# Minibinder replacements against Orphan protein

The target is Orphan protein: MRAWLAASLLLLLSGQVTAHQLKAAMTTVLINERTGNLELMHRFYLHDTEHAVETLIGGHADLFKHAKDRAEFAKYVNRKVALQLADKTPLKLSLVGQEVDGKFFWVYQETQIPADFSALRMQHGALRDVWADQVNMVNFEGKGKVKTLHFDGEDNWLTVHFDK

The starting minibinder is: MTEEQKKLKEEALSILDKMYVVFMKENKKLLKALIEAGAPEEVIADADQFKYEVVEGRYRLFRKIMALQ

Modelled complex:
């Protein structure tokens, strides 16, 4: 009787929240005065990215093996992310690269640092058209203290305010 | 870095991601509740400052985990 209880408890304790079940992406926006750029570094879970490519364009995706699948996802991200000045003037984001790194997939964008800003508007819709519970976390670095936006639910445009 | 160490690093990053997402979701609910209850501006500001302390702490830890070799 105790052996069955111990086995059942071990099965329950060996269950199963793994981070690949988390529907989230992590983005850094670096205000990089050394390069003169706002640099966007998006980190996705590779398995989520592969599923999304399959859902969006059909077929089987393999981002590790297929450069076409990597490029298609990166172009999709480039369409789903936007930055604006506080007055809604768009900043033109350039897709500059993408890569697989272990269980993560990275997408890189950049734009020139705008003159004199105390706020930015952002849209980050990547994977939120695939999963209703997708959360996109964005940290802004290099202009005072780290600032954050998080995109969930029906969020579209959000505004980040910098200290000075 | 060994393959096992790389796997453990990736697991640590994934756990940190989850902790951060859960915190931010609950913090958003806390701020909304304080605002709707008409809490004094000082209380709302303190709750918002707590959020940024977590953002900074998480950021520092994230950078250290990323730098493991």
């Amino acid at each position: 009787m105790r052996a069955w209880l111990a086995a059942s408890l071990l099965l329950l304790l060996s269950g199963q929240v793994t981070a690949h079940q988390l529907k989230a992406a992590m983005t850094t926006v670096l205000i990089n005065e050394r390069t003169g750029n706002l640099e966007l570094m998006h980190r996705f879970y590779l398995h989520d990215t592969e599923h999304a490519v399959e859902t969006l364009i059909g077929g089987h995706a393999d981002l590790f093996k297929h450069a076409k699948d990597r490029a298609e996802f990166a172009k999709y991200v480039n369409r789903k992310v936007a930055l604006q000045l506080a007055d809604k003037t768009p900043l033109k984001l350039s897709l500059v690269g993408q890569e697989v790194d272990g269980k993560f997939f990275w997408v890189y964008q950049e734009t020139q640092i705008p003159a004199d800003f105390s706020a930015l508007r952002m849209q980050h819709g990547a994977l939120r058209d695939v999963w209703a519970d997708q959360v996109n976390m964005v940290n802004f670095e290099g202009k005072g203290k780290v600032k954050t936006l998080h995109f969930d639910g029906e969020d579209n445009w959000l505004t980040v305010h910098f200290d000075k | 870095m060994t393959e096992e160490q790389k796997k453990l690093k990736e697991e640590a990053l994934s756990i940190l991601d989850k902790m951060y997402v859960v915190f931010m979701k609950e913090n958003k609910k806390l701020l909304k509740a304080l605002i709707e209850a008409g809490a004094p501006e000082e209380v709302i500001a303190d709750a918002d400052q707590f959020k940024y302390e977590v953002v900074e702490g998480r950021y520092r830890l994230f950078r250290k985990i990323m730098a493991l070799q």

All structures and changes in binding described here are predictions, not measurements.

## Glu10→Asp/Ser14→Ile/Gln49→Glu

In the binder's first helix, Glu10 rests against target Lys103 and Phe104, while Ser14 meets Ala19 and Tyr45 and hydrogen-bonds to Lys103. Gln49, in the second helix, has no lasting contact. This mutant is likely a better binder than the starting design and becomes the parent sequence.

Asp10 adds a hydrogen bond to the Lys103 backbone, Ile14 lies against Tyr45 and Phe104, and Glu49 only grazes Lys145. A shorter acid and a hydrophobic side chain beside aromatic rings both plausibly help, but their effects cannot be separated.

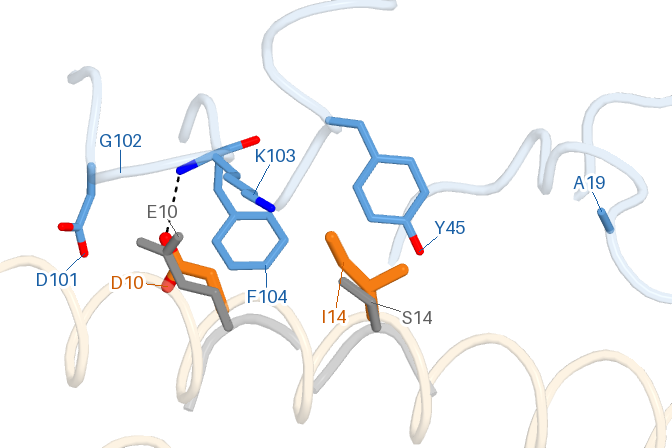
Ser14→Ile and Glu10→Asp near target Tyr45, Lys103 and Phe104, with old side chains gray, new ones orange and target residues blue. Here and below, any dashes link polar atoms that lie close in one sampled model; the description keeps to bonds found in a majority of the models.

## Glu11→Met/Tyr52→Asp/Phe62→Asn

Binder Glu11 forms a salt bridge with target Lys103, Tyr52 lies against Lys147 and Thr148, and Phe62 brushes Arg43. The bottom line is no predicted change in binding, so the parent sequence stays.

Met11 loses contact, but Asp52 pairs with Lys145 and Asn62 hydrogen-bonds to Arg43. These polar gains may offset the losses, which include binder Tyr59's hydrogen bond to Glu141.

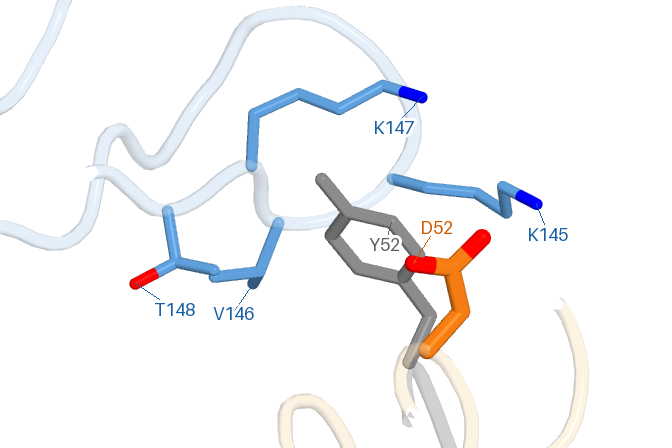
Tyr52→Asp beside target Lys145, Val146, Lys147 and Thr148.

## Tyr20→His/Lys25→Tyr

Binder Tyr20 sits against target Met137 and hydrogen-bonds to Asn139 and Thr148, while Lys25 just reaches Val135. According to the prediction, this mutant binds worse than the parent sequence.

His20 touches Met26 and Met137 without those hydrogen bonds. Tyr25 gains contacts with Val135, His150 and Asp152, yet the second helix loses some with Val146 and Lys147. The smaller, more polar histidine may suit the methionine surface poorly.

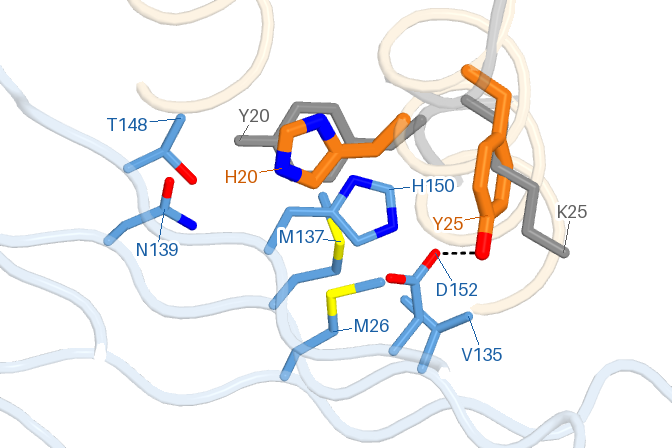
Tyr20→His and Lys25→Tyr with target Met26, Val135, Met137, Asn139, Thr148, His150 and Asp152.

## Asp10→Leu/Leu13→Tyr

Binder Asp10 hydrogen-bonds to the backbone of target Lys103, and both it and Leu13 touch Phe104. The mutant is likely a far poorer binder than the parent sequence.

No reliable binding arrangement emerges, so contacts cannot explain the result. Leucine cannot make aspartate's side-chain hydrogen bond, and tyrosine's hydroxyl may be hard to accommodate.

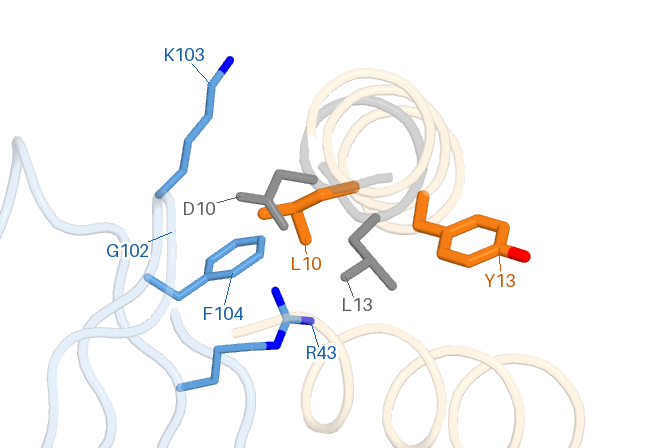
Asp10→Leu and Leu13→Tyr overlaid on the parent sequence's pose, near target Arg43, Lys103 and Phe104.

## Asp17→Pro/Tyr59→Trp

Binder Asp17 forms a salt bridge with target Arg43, hydrogen-bonds to Tyr45 and touches Met26. Tyr59 lies against Glu141 and hydrogen-bonds to it. The upshot is much poorer predicted binding.

The model cannot place this mutant with confidence. Proline removes the carboxylate and tends to disrupt helices, making it the likelier cause, although the bulkier tryptophan may contribute.

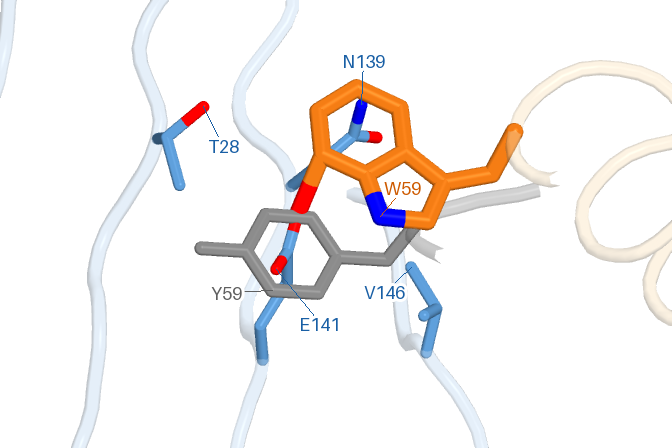
Tyr59→Trp near target Thr28, Asn139, Glu141 and Val146.

## Leu13→Phe/Lys28→Arg

Binder Leu13 contacts target Phe104, and Lys28 pairs with Asp152. The prediction has this mutant binding much like the parent sequence, which is kept.

Phe13 still meets Phe104, while Arg28 hydrogen-bonds to His150 and pairs with Asp155. Binder Tyr20 loses its bond to Thr148, and Met66 leaves Trp106. Both replacements preserve their chemical class, which probably explains the tolerance.

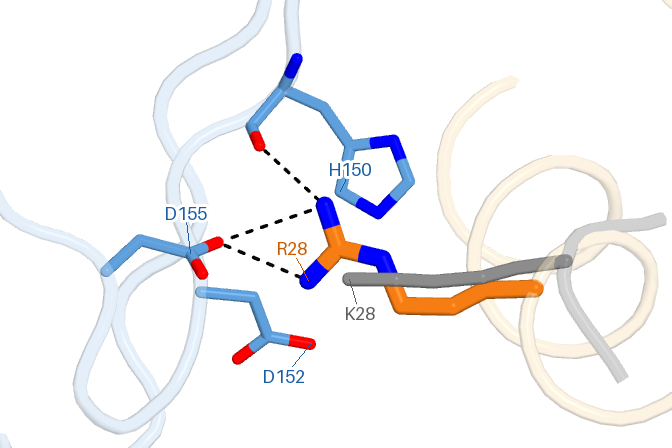
Lys28→Arg beside target His150, Asp152 and Asp155.

## Ile14→Val/Asp17→Val

Binder Ile14 lies against target Tyr45 and Phe104, next to Asp17 and its bonds to Arg43 and Tyr45. This mutant is expected to be a far poorer binder than the parent sequence.

No dependable complex is predicted. Trimming isoleucine is a modest change, whereas valine at 17 offers Arg43 and Tyr45 no polar partner, so suspicion falls mainly there.

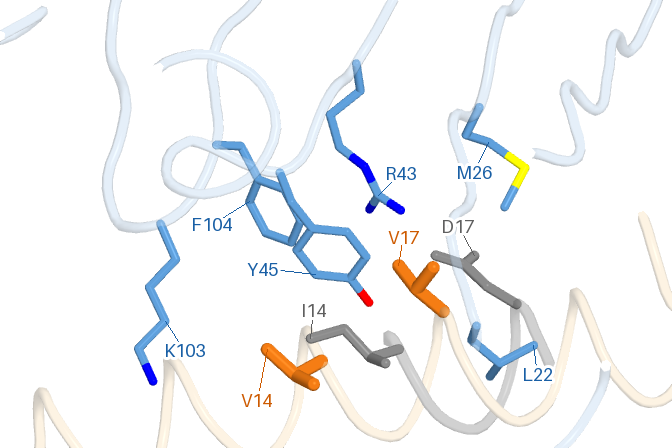
Asp17→Val and Ile14→Val near target Met26, Arg43, Tyr45 and Phe104.

## Lys6→Tyr/Asp10→Phe/Met24→Val

Binder Lys6 pairs with target Asp101, Asp10 bonds to the Lys103 backbone, and Met24 touches Met137. The net result is a large drop in predicted binding.

Tyr6 hydrogen-bonds to Asp101 and Gly102, Phe10 lies along those residues and Phe104, and Val24 meets Met137 and His150. However, the salt bridges from binder positions 6 and 11 disappear, as does the backbone bond from 10. Aromatic bulk seems a poor substitute for charge at this target loop.

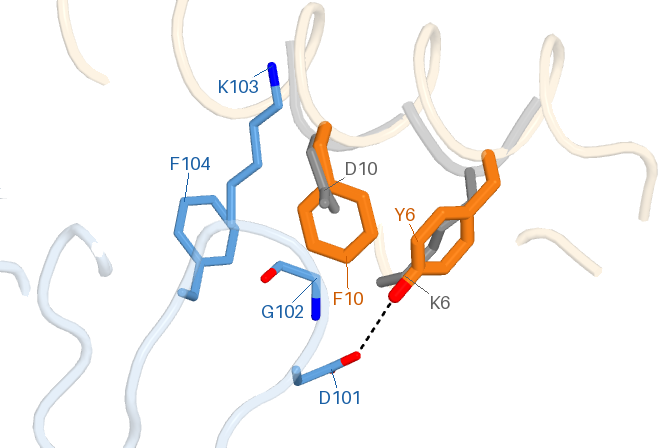
Asp10→Phe and Lys6→Tyr beside target Asp101, Gly102, Lys103 and Phe104.

## Asp17→Ser/Lys18→Ile/Arg63→Gln

Binder Asp17 engages target Arg43 and Tyr45, while Lys18 and Arg63 only skim Leu22 and Glu141, respectively. By the prediction, this mutant binds far worse than the parent sequence.

Ser17 hydrogen-bonds to Arg43 but loses the salt bridge and Tyr45. Ile18 gains contact with target Val17 and Leu22, and Gln63 stays marginal. Together with the proline and valine mutants, this suggests that position 17 needs its charge.

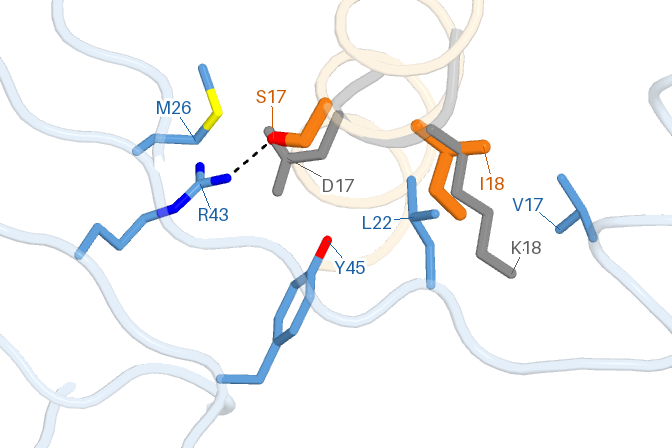
Asp17→Ser and Lys18→Ile with target Val17, Leu22, Met26, Arg43 and Tyr45.

## Asp10→Glu/Phe62→Lys

Binder Asp10 sits at target Lys103 and Phe104, and Phe62 lightly touches Arg43. The mutant is likely on par with the parent sequence and is not carried forward.

It docks differently, however: Glu10 pairs with Arg34, and Lys62 pairs with Glu39 while lying near the like-charged Arg34. The tie therefore says little about how these residues suit the original site.

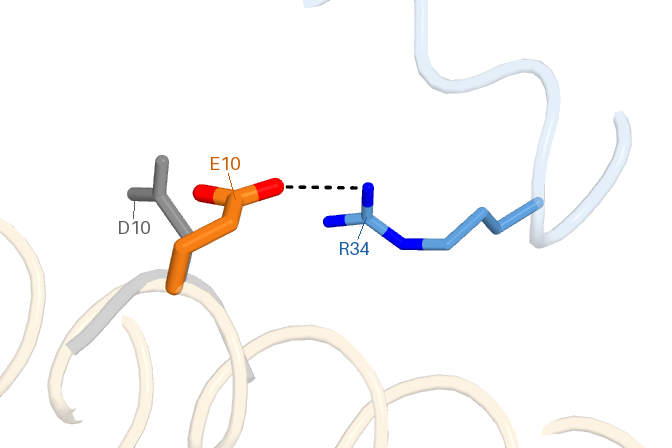
Asp10→Glu beside target Arg34, with the old binder superimposed on the new pose.

## Asp10→Glu/Ile14→Asp/Pro40→Asp

Binder Asp10 and Ile14 both contact target Phe104, while Pro40, in the connecting loop, has no steady contact. In sum, predicted binding is much poorer.

The binder again docks differently, with Asp14 against Arg34, Glu10 grazing it and Asp40 free. Since the starting design has Glu10 at the original site, a likelier cause is putting a charge where Ile14 meets aromatic rings.

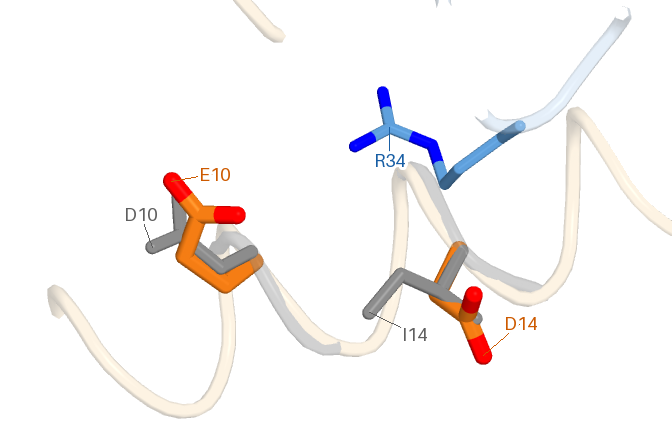
Ile14→Asp and Asp10→Glu near target Arg34, with the old binder superimposed on the new pose.

## Asp10→Phe/Glu11→Asp/Lys18→Leu

Binder Asp10 and Glu11 hold target Lys103 through its backbone and side chain, respectively, and Lys18 brushes Leu22. According to the prediction, the mutant binds worse than the parent sequence.

Phe10 touches Lys103 and Phe104 without the hydrogen bond, Asp11 makes no steady contact, and Leu18 settles against Leu22. Binder Lys6 also loses Asp101. As the earlier Met11 mutant holds level without its salt bridge, position 10 is the stronger suspect.

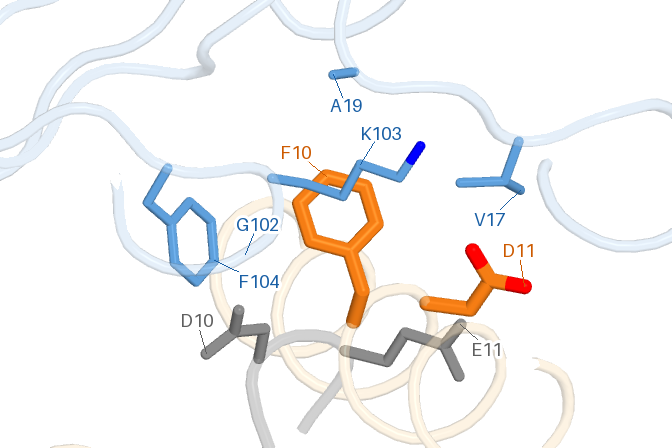
Asp10→Phe and Glu11→Asp near target Gly102, Lys103 and Phe104.

## Leu13→Gly/Lys18→Leu

Binder Leu13 rests against target Phe104, and Lys18 sits at the edge of Leu22. This mutant is likely a poorer binder than the parent sequence.

Leu18 reaches target Val17 and Leu22, but Gly13 leaves Phe104, and binder Met66 loses Trp106. Glycine removes a hydrophobic contact and generally destabilizes helices, which probably outweighs any gain at 18.

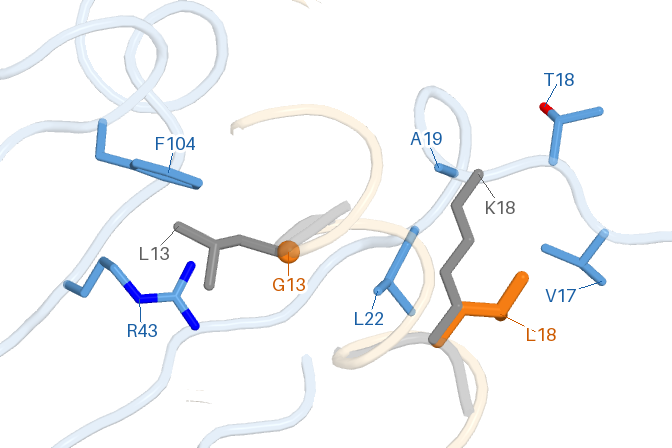
Lys18→Leu and Leu13→Gly with target Val17, Leu22, Arg43 and Phe104.

## Tyr20→Phe/Asp46→Ala

Binder Tyr20 contacts target Met137 and hydrogen-bonds to Asn139 and Thr148. Asp46, in the second helix, has no lasting contact. The bottom line is improved predicted binding, and this mutant becomes the parent sequence.

Phe20 keeps Met137 without the hydrogen bonds, while binder Met24 gains His150 and Tyr59 gains Asn139. A hydrophobic ring thus seems more useful than the hydroxyl, which would also fit the histidine result. Ala46 makes no contact but may stabilize its helix, so the credit remains unassigned.

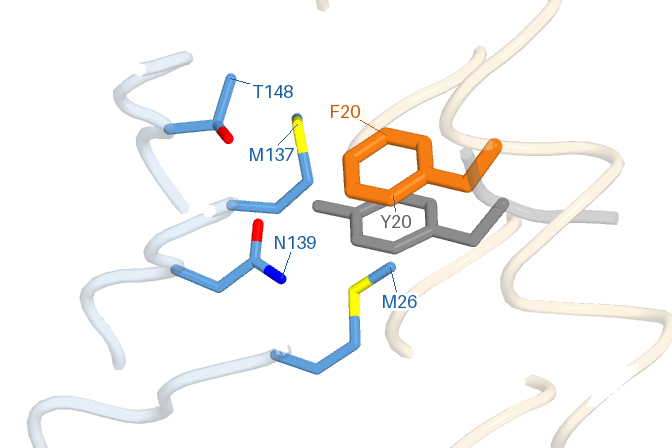
Tyr20→Phe among target Met26, Met137, Asn139 and Thr148.

## Gln5→Lys/Tyr52→Lys/Phe62→Lys

Binder Gln5 has no steady contact, Tyr52 lies against target Lys147, and Phe62 skims Thr28 and Arg43. The prediction has this mutant binding far worse than the parent sequence.

None of the new lysines engages the target, and the binder shifts, separating Lys6 from Asp101 and Asp10 from Lys103. Repulsion from target Lys145, Lys147 and Arg43 is a plausible cause.

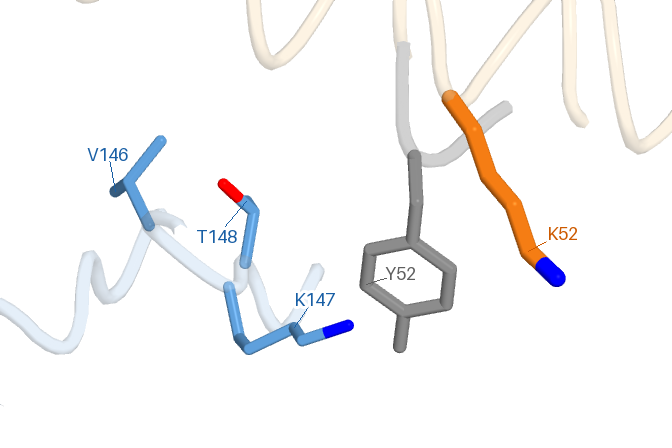
Tyr52→Lys near target Val146, Lys147 and Thr148.

## Met24→Gly/Tyr52→Glu

Binder Met24 touches target Met137 and His150, and Tyr52 contacts Lys147. This mutant is likely on par with the parent sequence, which stays.

Gly24 only grazes His150, while Glu52 forms salt bridges with Lys145 and Lys147, though near the like-charged Asp163. The charge pairing may compensate for lost packing, consistent with the tolerated aspartate at 52.

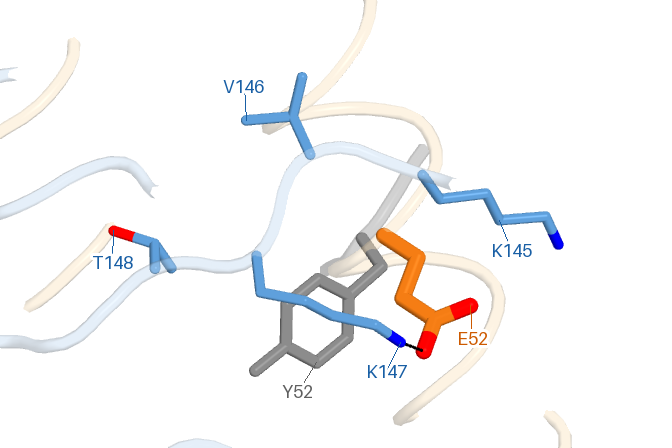
Tyr52→Glu beside target Lys145, Val146, Lys147 and Thr148.

## Lys18→Glu/Phe20→Gln

Binder Lys18 brushes target Val17 and Leu22, and Phe20 lies against Met137. The upshot is poorer predicted binding.

Glu18 touches Leu22, and Gln20 keeps Met137 while hydrogen-bonding to Asn139. Restoring that bond evidently does not rescue the mutant, which supports a preference for a hydrophobic ring at 20, although Glu18 may share the cost.

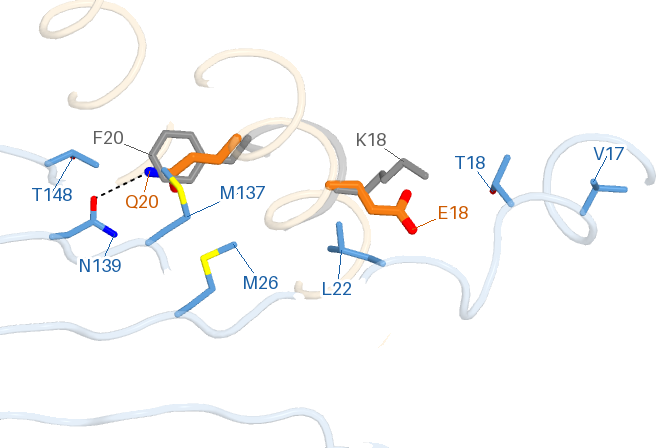
Phe20→Gln and Lys18→Glu with target Val17, Leu22, Met26, Met137 and Asn139.

## Glu11→Asn/Leu13→Val/Arg63→Glu

Binder Glu11 pairs with target Lys103, Leu13 touches Phe104, and Arg63 just reaches Glu141. According to the prediction, this mutant binds worse than the parent sequence.

Asn11 keeps a hydrogen bond to Lys103 and Val13 still meets Phe104, but Glu63 loses contact, and the second helix gives up interactions with Trp106, Val146 and Lys147. Valine's smaller size and repulsion between Glu63 and target Glu141 could both contribute.

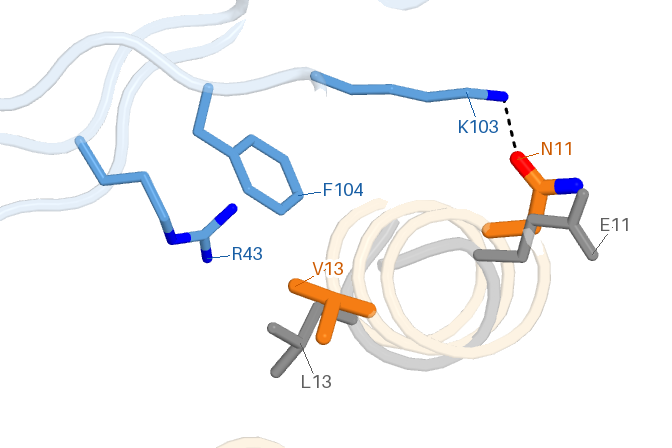
Leu13→Val and Glu11→Asn near target Arg43, Lys103 and Phe104.

## The best design and what the target favors

The best design carries Glu10→Asp/Ser14→Ile/Tyr20→Phe/Asp46→Ala/Gln49→Glu. It has a confidently modelled interface and is predicted to bind far better than the starting design.

Its sequence is: MTEEQKKLKDEALIILDKMFVVFMKENKKLLKALIEAGAPEEVIAAADEFKYEVVEGRYRLFRKIMALQ

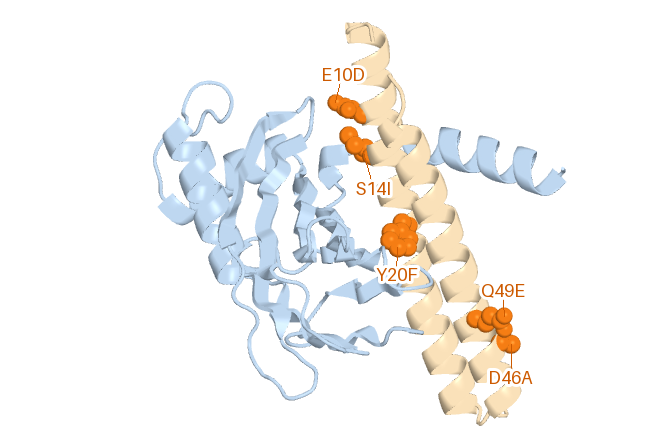
The final complex, with the target pale blue, the binder pale orange and side chains that differ from the start shown as orange spheres.

The predictions favor a first helix that combines polar anchors with hydrophobic packing. Binder Asp17, facing target Arg43 and Tyr45, has the strongest support, since every mutant replacing it fares far worse. Asp10 suits the loop around target Lys103, flanked by binder Lys6 and Glu11. Target Phe104 favors leucine or phenylalanine at binder position 13 and isoleucine at 14, while Met137 favors phenylalanine at 20.

On the second helix, position 52 accepts tyrosine or an acid beside target Lys145 and Lys147. Binder Tyr59 contacts Glu141 and its neighbors, and Met66 contacts Trp106, though their individual importance is unresolved.

The predictions disfavor hydrophobic residues at binder position 10, small ones at 13, an acid at 14, histidine or glutamine at 20, and added lysines facing the target's basic residues. Extra hydrophobic contact at 18 brings no evident benefit. Because every mutant combines replacements, these preferences are inferences, firmest where several mutants agree.